User: The target is a DUF2442 domain-containing protein from Cytophagales, possibly just one domain of it.

Target sequence: MIPQLTSVTATGKYTLNLLFADGLAGTLDLSDLAGKGVFKIWDEDDLFFHPYISETGSISWNEQVDIDATNAYLKIKGISFDDWRHRSLQYATD

Starting binder sequence: SNIYSEEELFQIVKKMLVKIIGEKAWELVKDKVREFIKKGLKIEDVNELFREKRLLLKQMLAILKANGITLSKETFAKINKALIIYMILR

Co-folded model of the target and the binder:
């Protein structure tokens, strides 16, 4: 079970601080996406520094540019989706 | 290899989503959910799969709003969990 994102703050280019409902807090480095595709808009008018949590729970800068909060949680925990999938499937074998 | 067929996965997701959002809302979004399930079976890249899940959630929000249905952030968190279960099972 992955908790909801409760807070997002841009702390630097291209760094976010995230807080989740289970108390997990962490830093997400997004520099690998900077300047690529839709993320080029981050460099316009300081847009990167104004993230918000969307109605669907994503980390958003506008309706078109966002990233997934569940994927971000796994990255901060340092767990791959495959490892997390394996742990989740163990409940099916009980 | 997959334990479940595309149709079996669709029925699993349908059962979860009908419980979360009700039959009326399900009927409005079911075609988009089927598209996601079908496309997701062909996706190997985890980041691409998460991107497709995010797109489905946006489509569901837009369709439901256009039909006068507003879901809470809590309800969308439950929908997200159901879609993650699909991603685990596929």
């Amino acid at each position: 079970m992955i908790p909801q994102l409760t807070s997002v703050t841009a702390t630097g280019k291209y760094t976010l601080n995230l807080l989740f409902a289970d108390g997990l807090a962490g830093t997400l480095d997004l520099s690998d996406l900077a300047g690529k595709g839709v993320f080029k808009i981050w460099d316009e008018d300081d847009l990167f520094f104004h993230p918000y949590i969307s109605e669907t729970g994503s980390i958003s800068w506008n309706e078109q540019v966002d990233i997934d909060a569940t994927n971000a949680y796994l990255k901060i925990k340092g767990i791959s989706f495959d490892d997390w999938r394996h742990r989740s499937l163990q409940y099916a074998t009980d | 290899s997959n334990i479940y067929s595309e149709e079996e996965l669709f029925q699993i997701v349908k059962k979860m989503l009908v419980k979360i959002i009700g039959e009326k809302a399900w009927e409005l979004v079911k075609d988009k959910v089927r598209e996601f399930i079908k496309k997701g079976l062909k996706i190997e890249d985890v980041n691409e799969l998460f991107r497709e899940k995010r797109l489905l959630l946006k489509q569901m929000l837009a369709i439901l709003k256009a039909n006068g249905i507003t879901l809470s952030k809590e309800t969308f968190a439950k929908i997200n969990k159901a879609l993650i279960i699909y991603m685990i099972l596929r």

Expert: All structures here are generated by a model, and their effects on binding are computed rather than measured.

User: Can the E74G+F76W variant out-bind the starting design?

Expert: Yes, it is predicted to, and it becomes the running best. In binder helix 4, F76 lies against target T56, and the larger W76 covers target E55 too. Position 74 only grazes target Q4 before and after. The broader ring is the likelier cause, though the changes come together.

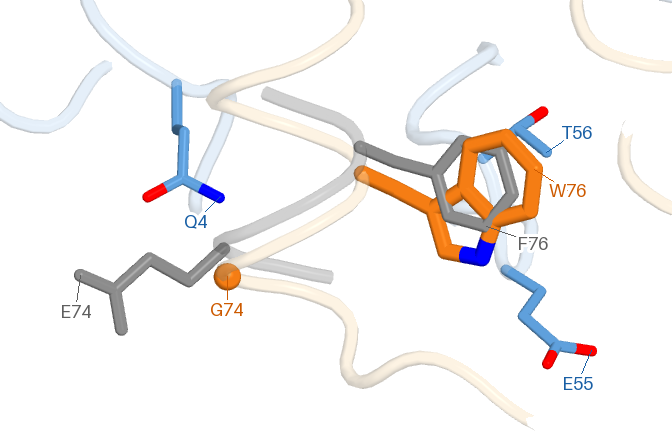
F76W and E74G near target Q4, E55 and T56, with old side chains gray, new ones orange and target residues blue. Throughout, dashed lines are the polar contacts of just the one model drawn; some don't hold up in repeat predictions, and the text doesn't count them.

User: After K65E+K81R+I84K+I85V, does binding go down?

Expert: Yes, predicted binding drops sharply, and no reliable pose emerges. Binder K65 forms a salt bridge with target E55, which glutamate could repel. Binder I84 sits against target I2, T70 and W84, a largely nonpolar pocket that probably suits lysine poorly.

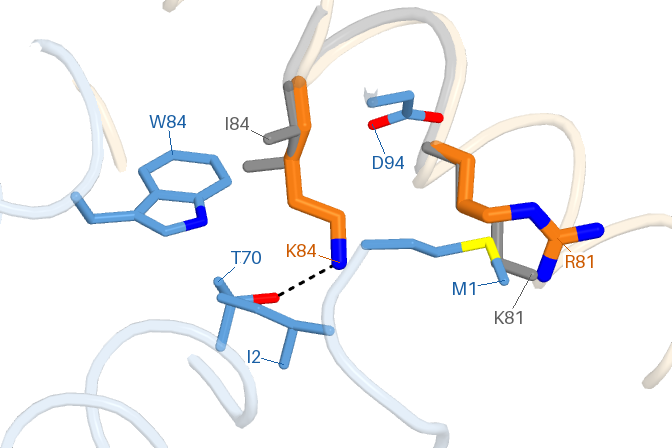
I84K and K81R beside target M1, I2, T70 and W84.

User: Which direction does affinity move with W76S+L89D?

Expert: Steeply downward in the prediction, with the binder's placement left uncertain. Serine is too small to cover target E55 and T56 as tryptophan does. Binder L89 has only marginal contacts, so the lost ring is the stronger suspect.

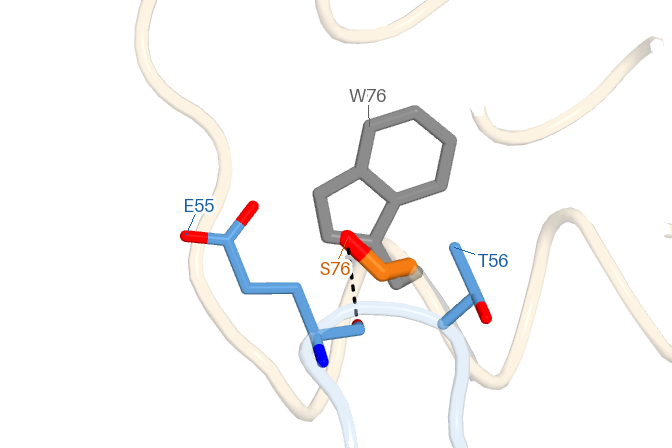
W76S beside target E55 and T56.

User: Can L61K+W76F beat the running best?

Expert: No, it is predicted to fall short. In binder helix 3, L61 rests on target E55 and T56. K61 gains a salt bridge to E55 but leaves T56, while binder K65 loses its own bridge to E55. F76 still touches both target residues. The change seems to relocate a charge pair at the cost of nonpolar packing.

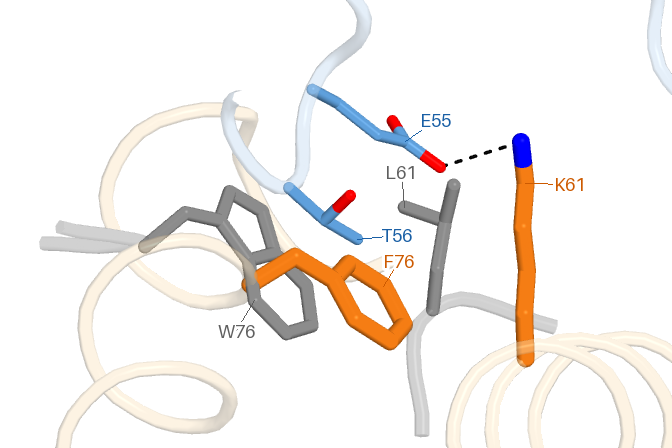
W76F and L61K beside target E55 and T56.

User: Does G74S+N80H weaken binding?

Expert: Yes, the computed binding goes down. Binder N80, in helix 4, hydrogen-bonds to target T70, whereas histidine bonds to the backbone of target T56, perhaps a poorer exchange. S74 stays at the fringe near target Q4.

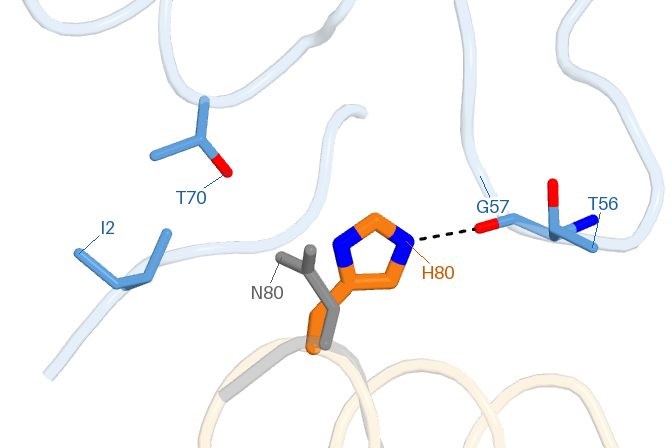
N80H among target I2, T56, G57 and T70.

User: Which way does affinity go with K65R+K81E?

Expert: Upward, by prediction, so both changes carry forward. Binder R65 preserves the salt bridge to target E55. Position 81 trades packing on target I2 for a hydrogen bond to the backbone of target M1. An acid plausibly suits the chain's amino end, but either change could contribute.

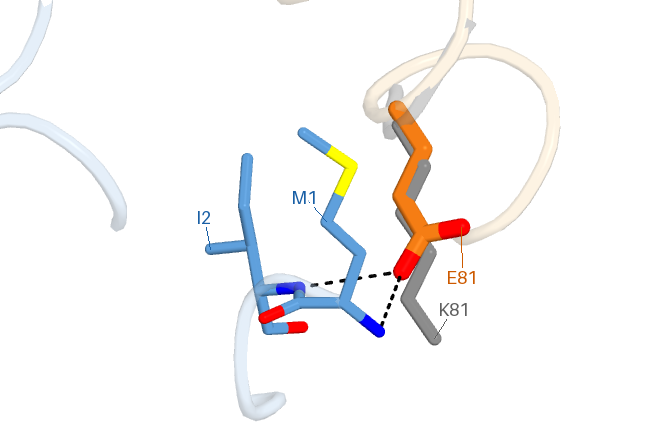
K81E beside target M1 and I2.

User: Can F50T+L89K outdo the running best?

Expert: No, it falls far short in the prediction. Binder F50, in helix 3, spreads across target D68, T70, N71 and F81. Threonine adds a hydrogen bond to N71 but no longer reaches T70 or F81, suggesting that ring coverage is worth more. Binder position 89 remains peripheral.

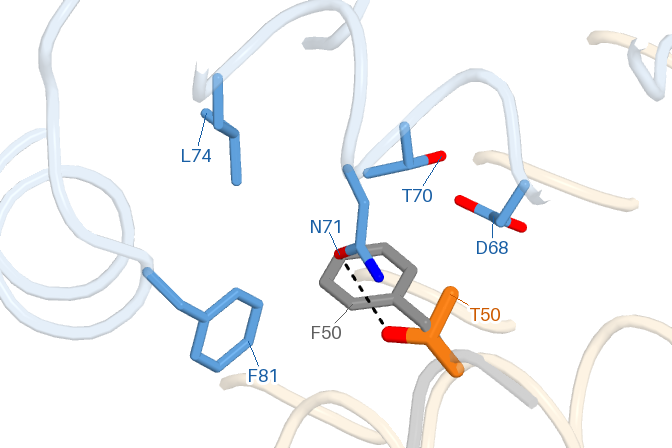
F50T among target D68, T70, N71, L74 and F81.

User: Is binding lower after R54F+E81D+I85A+I88V?

Expert: Yes, it is predicted to be much lower. Binder F54 touches more of the target's strands than arginine does, but gives up the salt bridge to target D66. The shorter side chains also lose contacts: D81 the backbone bond to target M1, A85 its packing on M1, and V88 its contact with target S88. The blame cannot be divided among them.

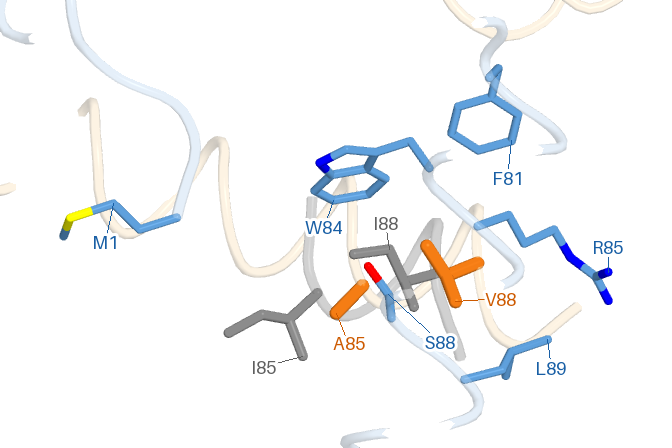
I88V and I85A near target M1, W84, R85, S88 and L89.

User: Where does affinity head with T70Y+W76T?

Expert: Far downward, according to the model. Binder T76 keeps target T56 but loses E55, and the hydrogen bond from binder N80 to target T70 disappears. The binder's own T70, in a loop, only skims target E55, and tyrosine finds no stable partner. A small residue at 76 again looks costly, though it is not changed alone.

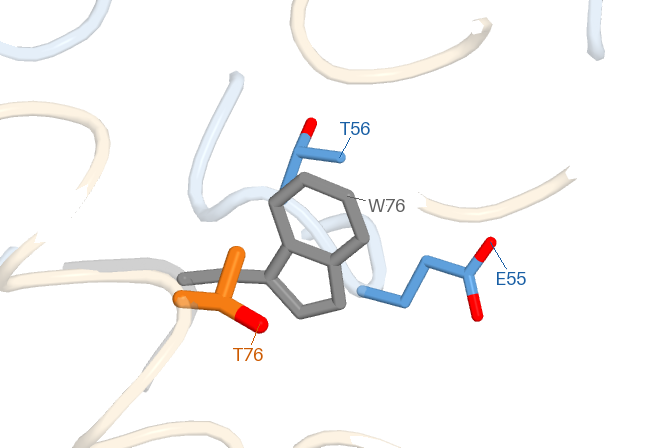
W76T beside target E55 and T56.

User: Can T70Y+I88E bind more tightly than the running best?

Expert: No, its predicted binding is weaker. Near the end of binder helix 4, I88 nestles against target W84, R85, S88 and L89. Glutamate adds a hydrogen bond to S88 but loses the nonpolar contact with L89. Binder Y70 again has no lasting contact and may share the blame.

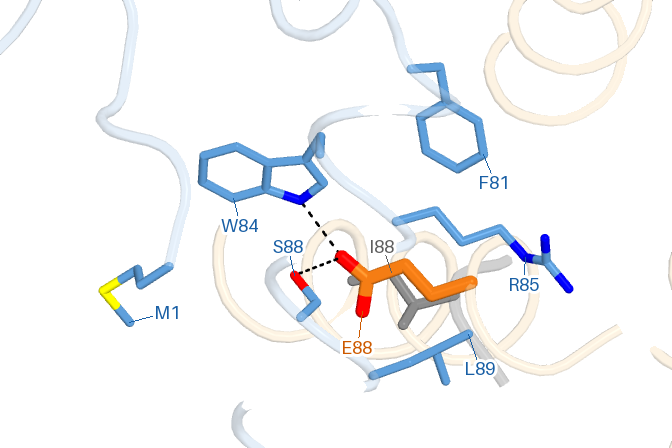
I88E among target W84, R85, S88 and L89.

User: Does binding fall with N80D+I88N?

Expert: Yes, it falls in the prediction. Binder D80 retains the hydrogen bond to target T70 but brings a negative charge near target D68. Binder N88 keeps target W84 and R85 while losing S88 and L89. Repulsion or reduced packing could be responsible.

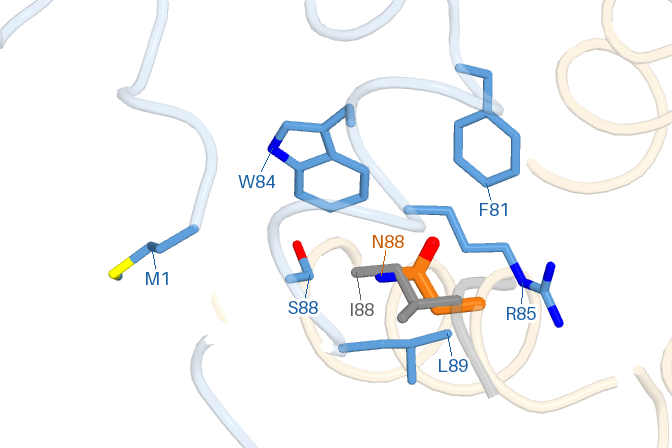
I88N among target W84, R85, S88 and L89.

User: Which direction does F50L+K73R take affinity?

Expert: Strongly downward, as modelled. Binder L50 holds on to target D68 and N71 but, like threonine, misses T70 and F81. Binder R73 turns a faint contact with target I53 into packing, yet the pair still loses. Being hydrophobic seems insufficient at 50 without the ring's reach.

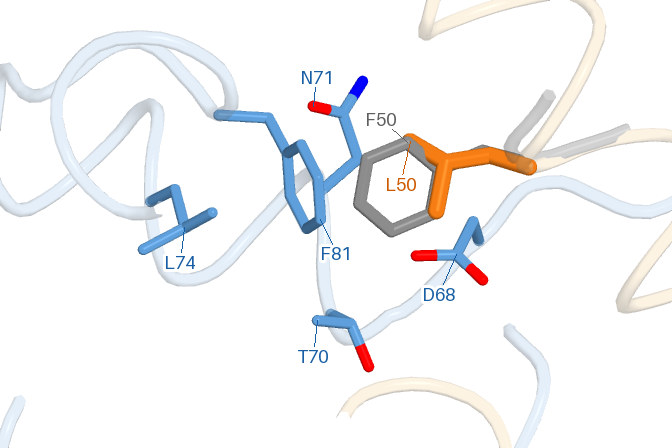
F50L among target D68, T70, N71, L74 and F81.

User: Can T70Y+R90F surpass the running best?

Expert: No, it is predicted to fall well short. The backbone of binder R90 hydrogen-bonds to target R85, while neither F90 nor Y70 engages the target consistently. Binder R54 also loses packing on target D66 and gains a bridge to D68. These modest shifts do not explain so large a drop.

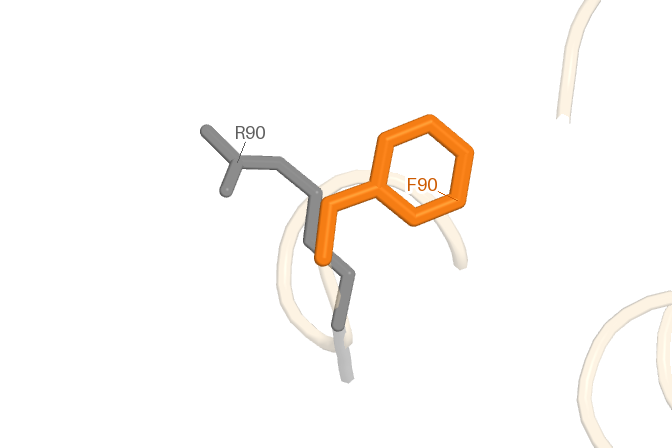
R90F, with no target residue close enough to draw.

User: After L61Q+L71R+A77T+E81Y, does binding decline?

Expert: Yes, a large decline is predicted, with no dependable bound arrangement. The changes replace binder L61 on target E55 and T56, A77 on target Q4, and E81 at target M1, along with the marginal loop residue L71. Without a pose, the cause stays open.

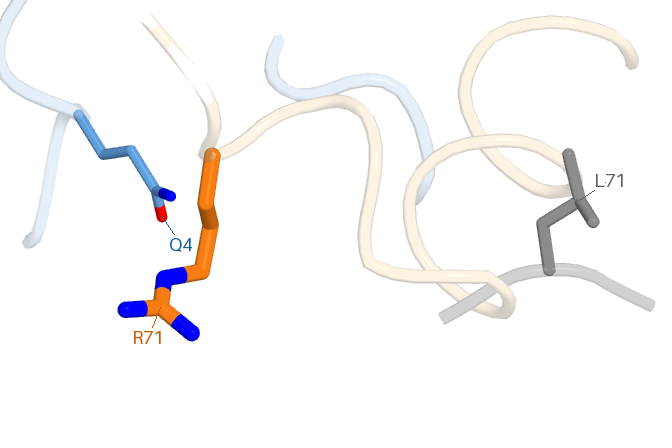
L71R near target Q4, with the variant laid onto the earlier design's pose.

User: Which way does affinity move with R54Y+N80Y?

Expert: Sharply downward in the prediction, and the model cannot place the binder with confidence. Tyrosine cannot reproduce binder R54's salt bridge to target D66, and it may be too bulky where binder N80 bonds to target T70.

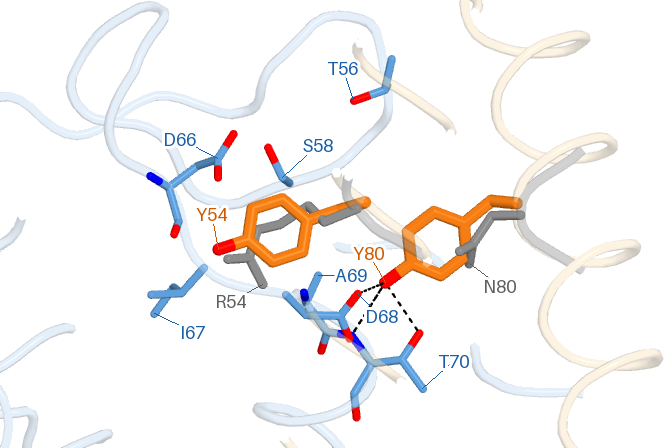
N80Y and R54Y near target T56, S58, D66, D68 and T70.

User: Can R65N+I88P out-bind the running best?

Expert: No, the prediction is roughly a tie, and the running best stays. Binder N65 loses the bridge to target E55, and P88 only brushes target R85. New contacts may compensate: binder L49 meets target F81, R54 bridges to target D68, and K78 meets target M1. Neither R65 nor I88 therefore appears indispensable.

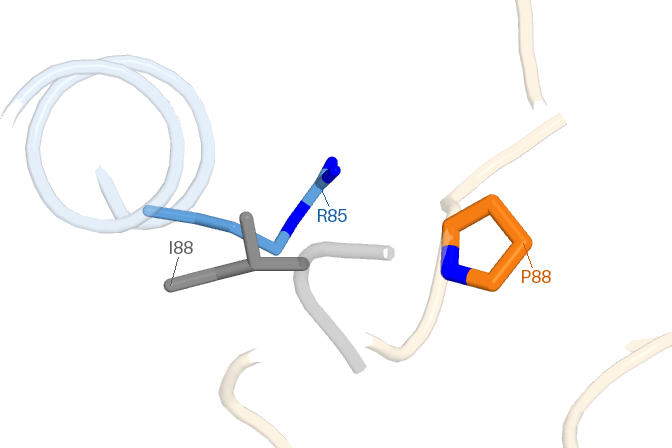
I88P near target R85, with the old binder laid onto the new pose.

User: Does binding go down after V46P+N47D+K58R+N80E?

Expert: No, predicted binding rises greatly, making this the running best. In binder helix 3, P46 keeps valine's contact with target F81, and D47 keeps the hydrogen bond to target N71 while adding a salt bridge to K75. R58 retains the bridge to target D66 and now packs against it too. Binder R54 gains hydrogen bonds to target T56 and S58.

Binder E80 still bonds to target T70 despite lying near target D68, so an acid is tolerated here in this combination. Binder L57 and A77 lose their packing. The added polar contacts plausibly drive the gain, but no single change can take the credit.

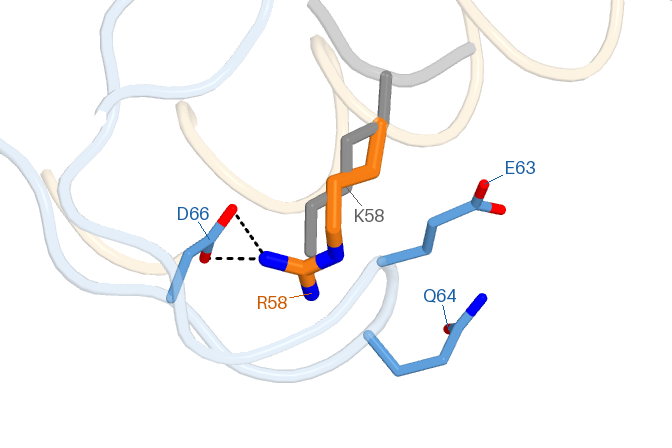
K58R beside target E63, Q64 and D66.

User: Which design is best overall, and what does this target want?

Expert: The best carries V46P+N47D+K58R+K65R+E74G+F76W+N80E+K81E. It is predicted to bind far better than the start, with a confidently modelled interface.

Final sequence: SNIYSEEELFQIVKKMLVKIIGEKAWELVKDKVREFIKKGLKIEDPDELFREKRLLLRQMLAILRANGITLSKGTWAKIEEALIIYMILR

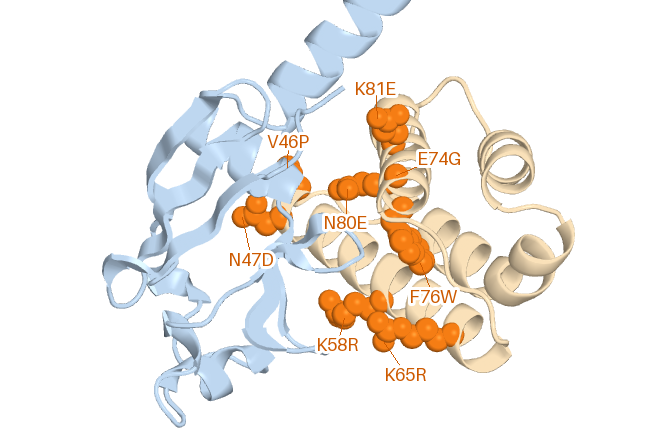
The final complex, with the target pale blue, the binder pale orange and side chains that differ from the start as orange spheres.

The predictions favor large aromatic rings at two binder positions: F50 across target D68, T70, N71, L74 and F81, and W76 over target E55 and T56. Nonpolar side chains fill out the interface, with binder L61 on target T56, I84 on target T70 and W84, and P46 and M87 on target F81. Binder I88 suits the target helix around W84, although the tie with proline suggests alternatives.

They also favor complementary charges: binder K53 facing target D68, R54 and R58 facing D66, R65 facing E55 and E63, and D47 facing K75. Binder position 80 does best in designs where it hydrogen-bonds to target T70, and glutamate suits position 81 beside target M1.

The predictions argue against shrinking binder positions 50 or 76, replacing R54 with an aromatic, making 61 or 84 polar, and putting rings at 70, 80 or 90. Every step combines changes, so these preferences remain inferences.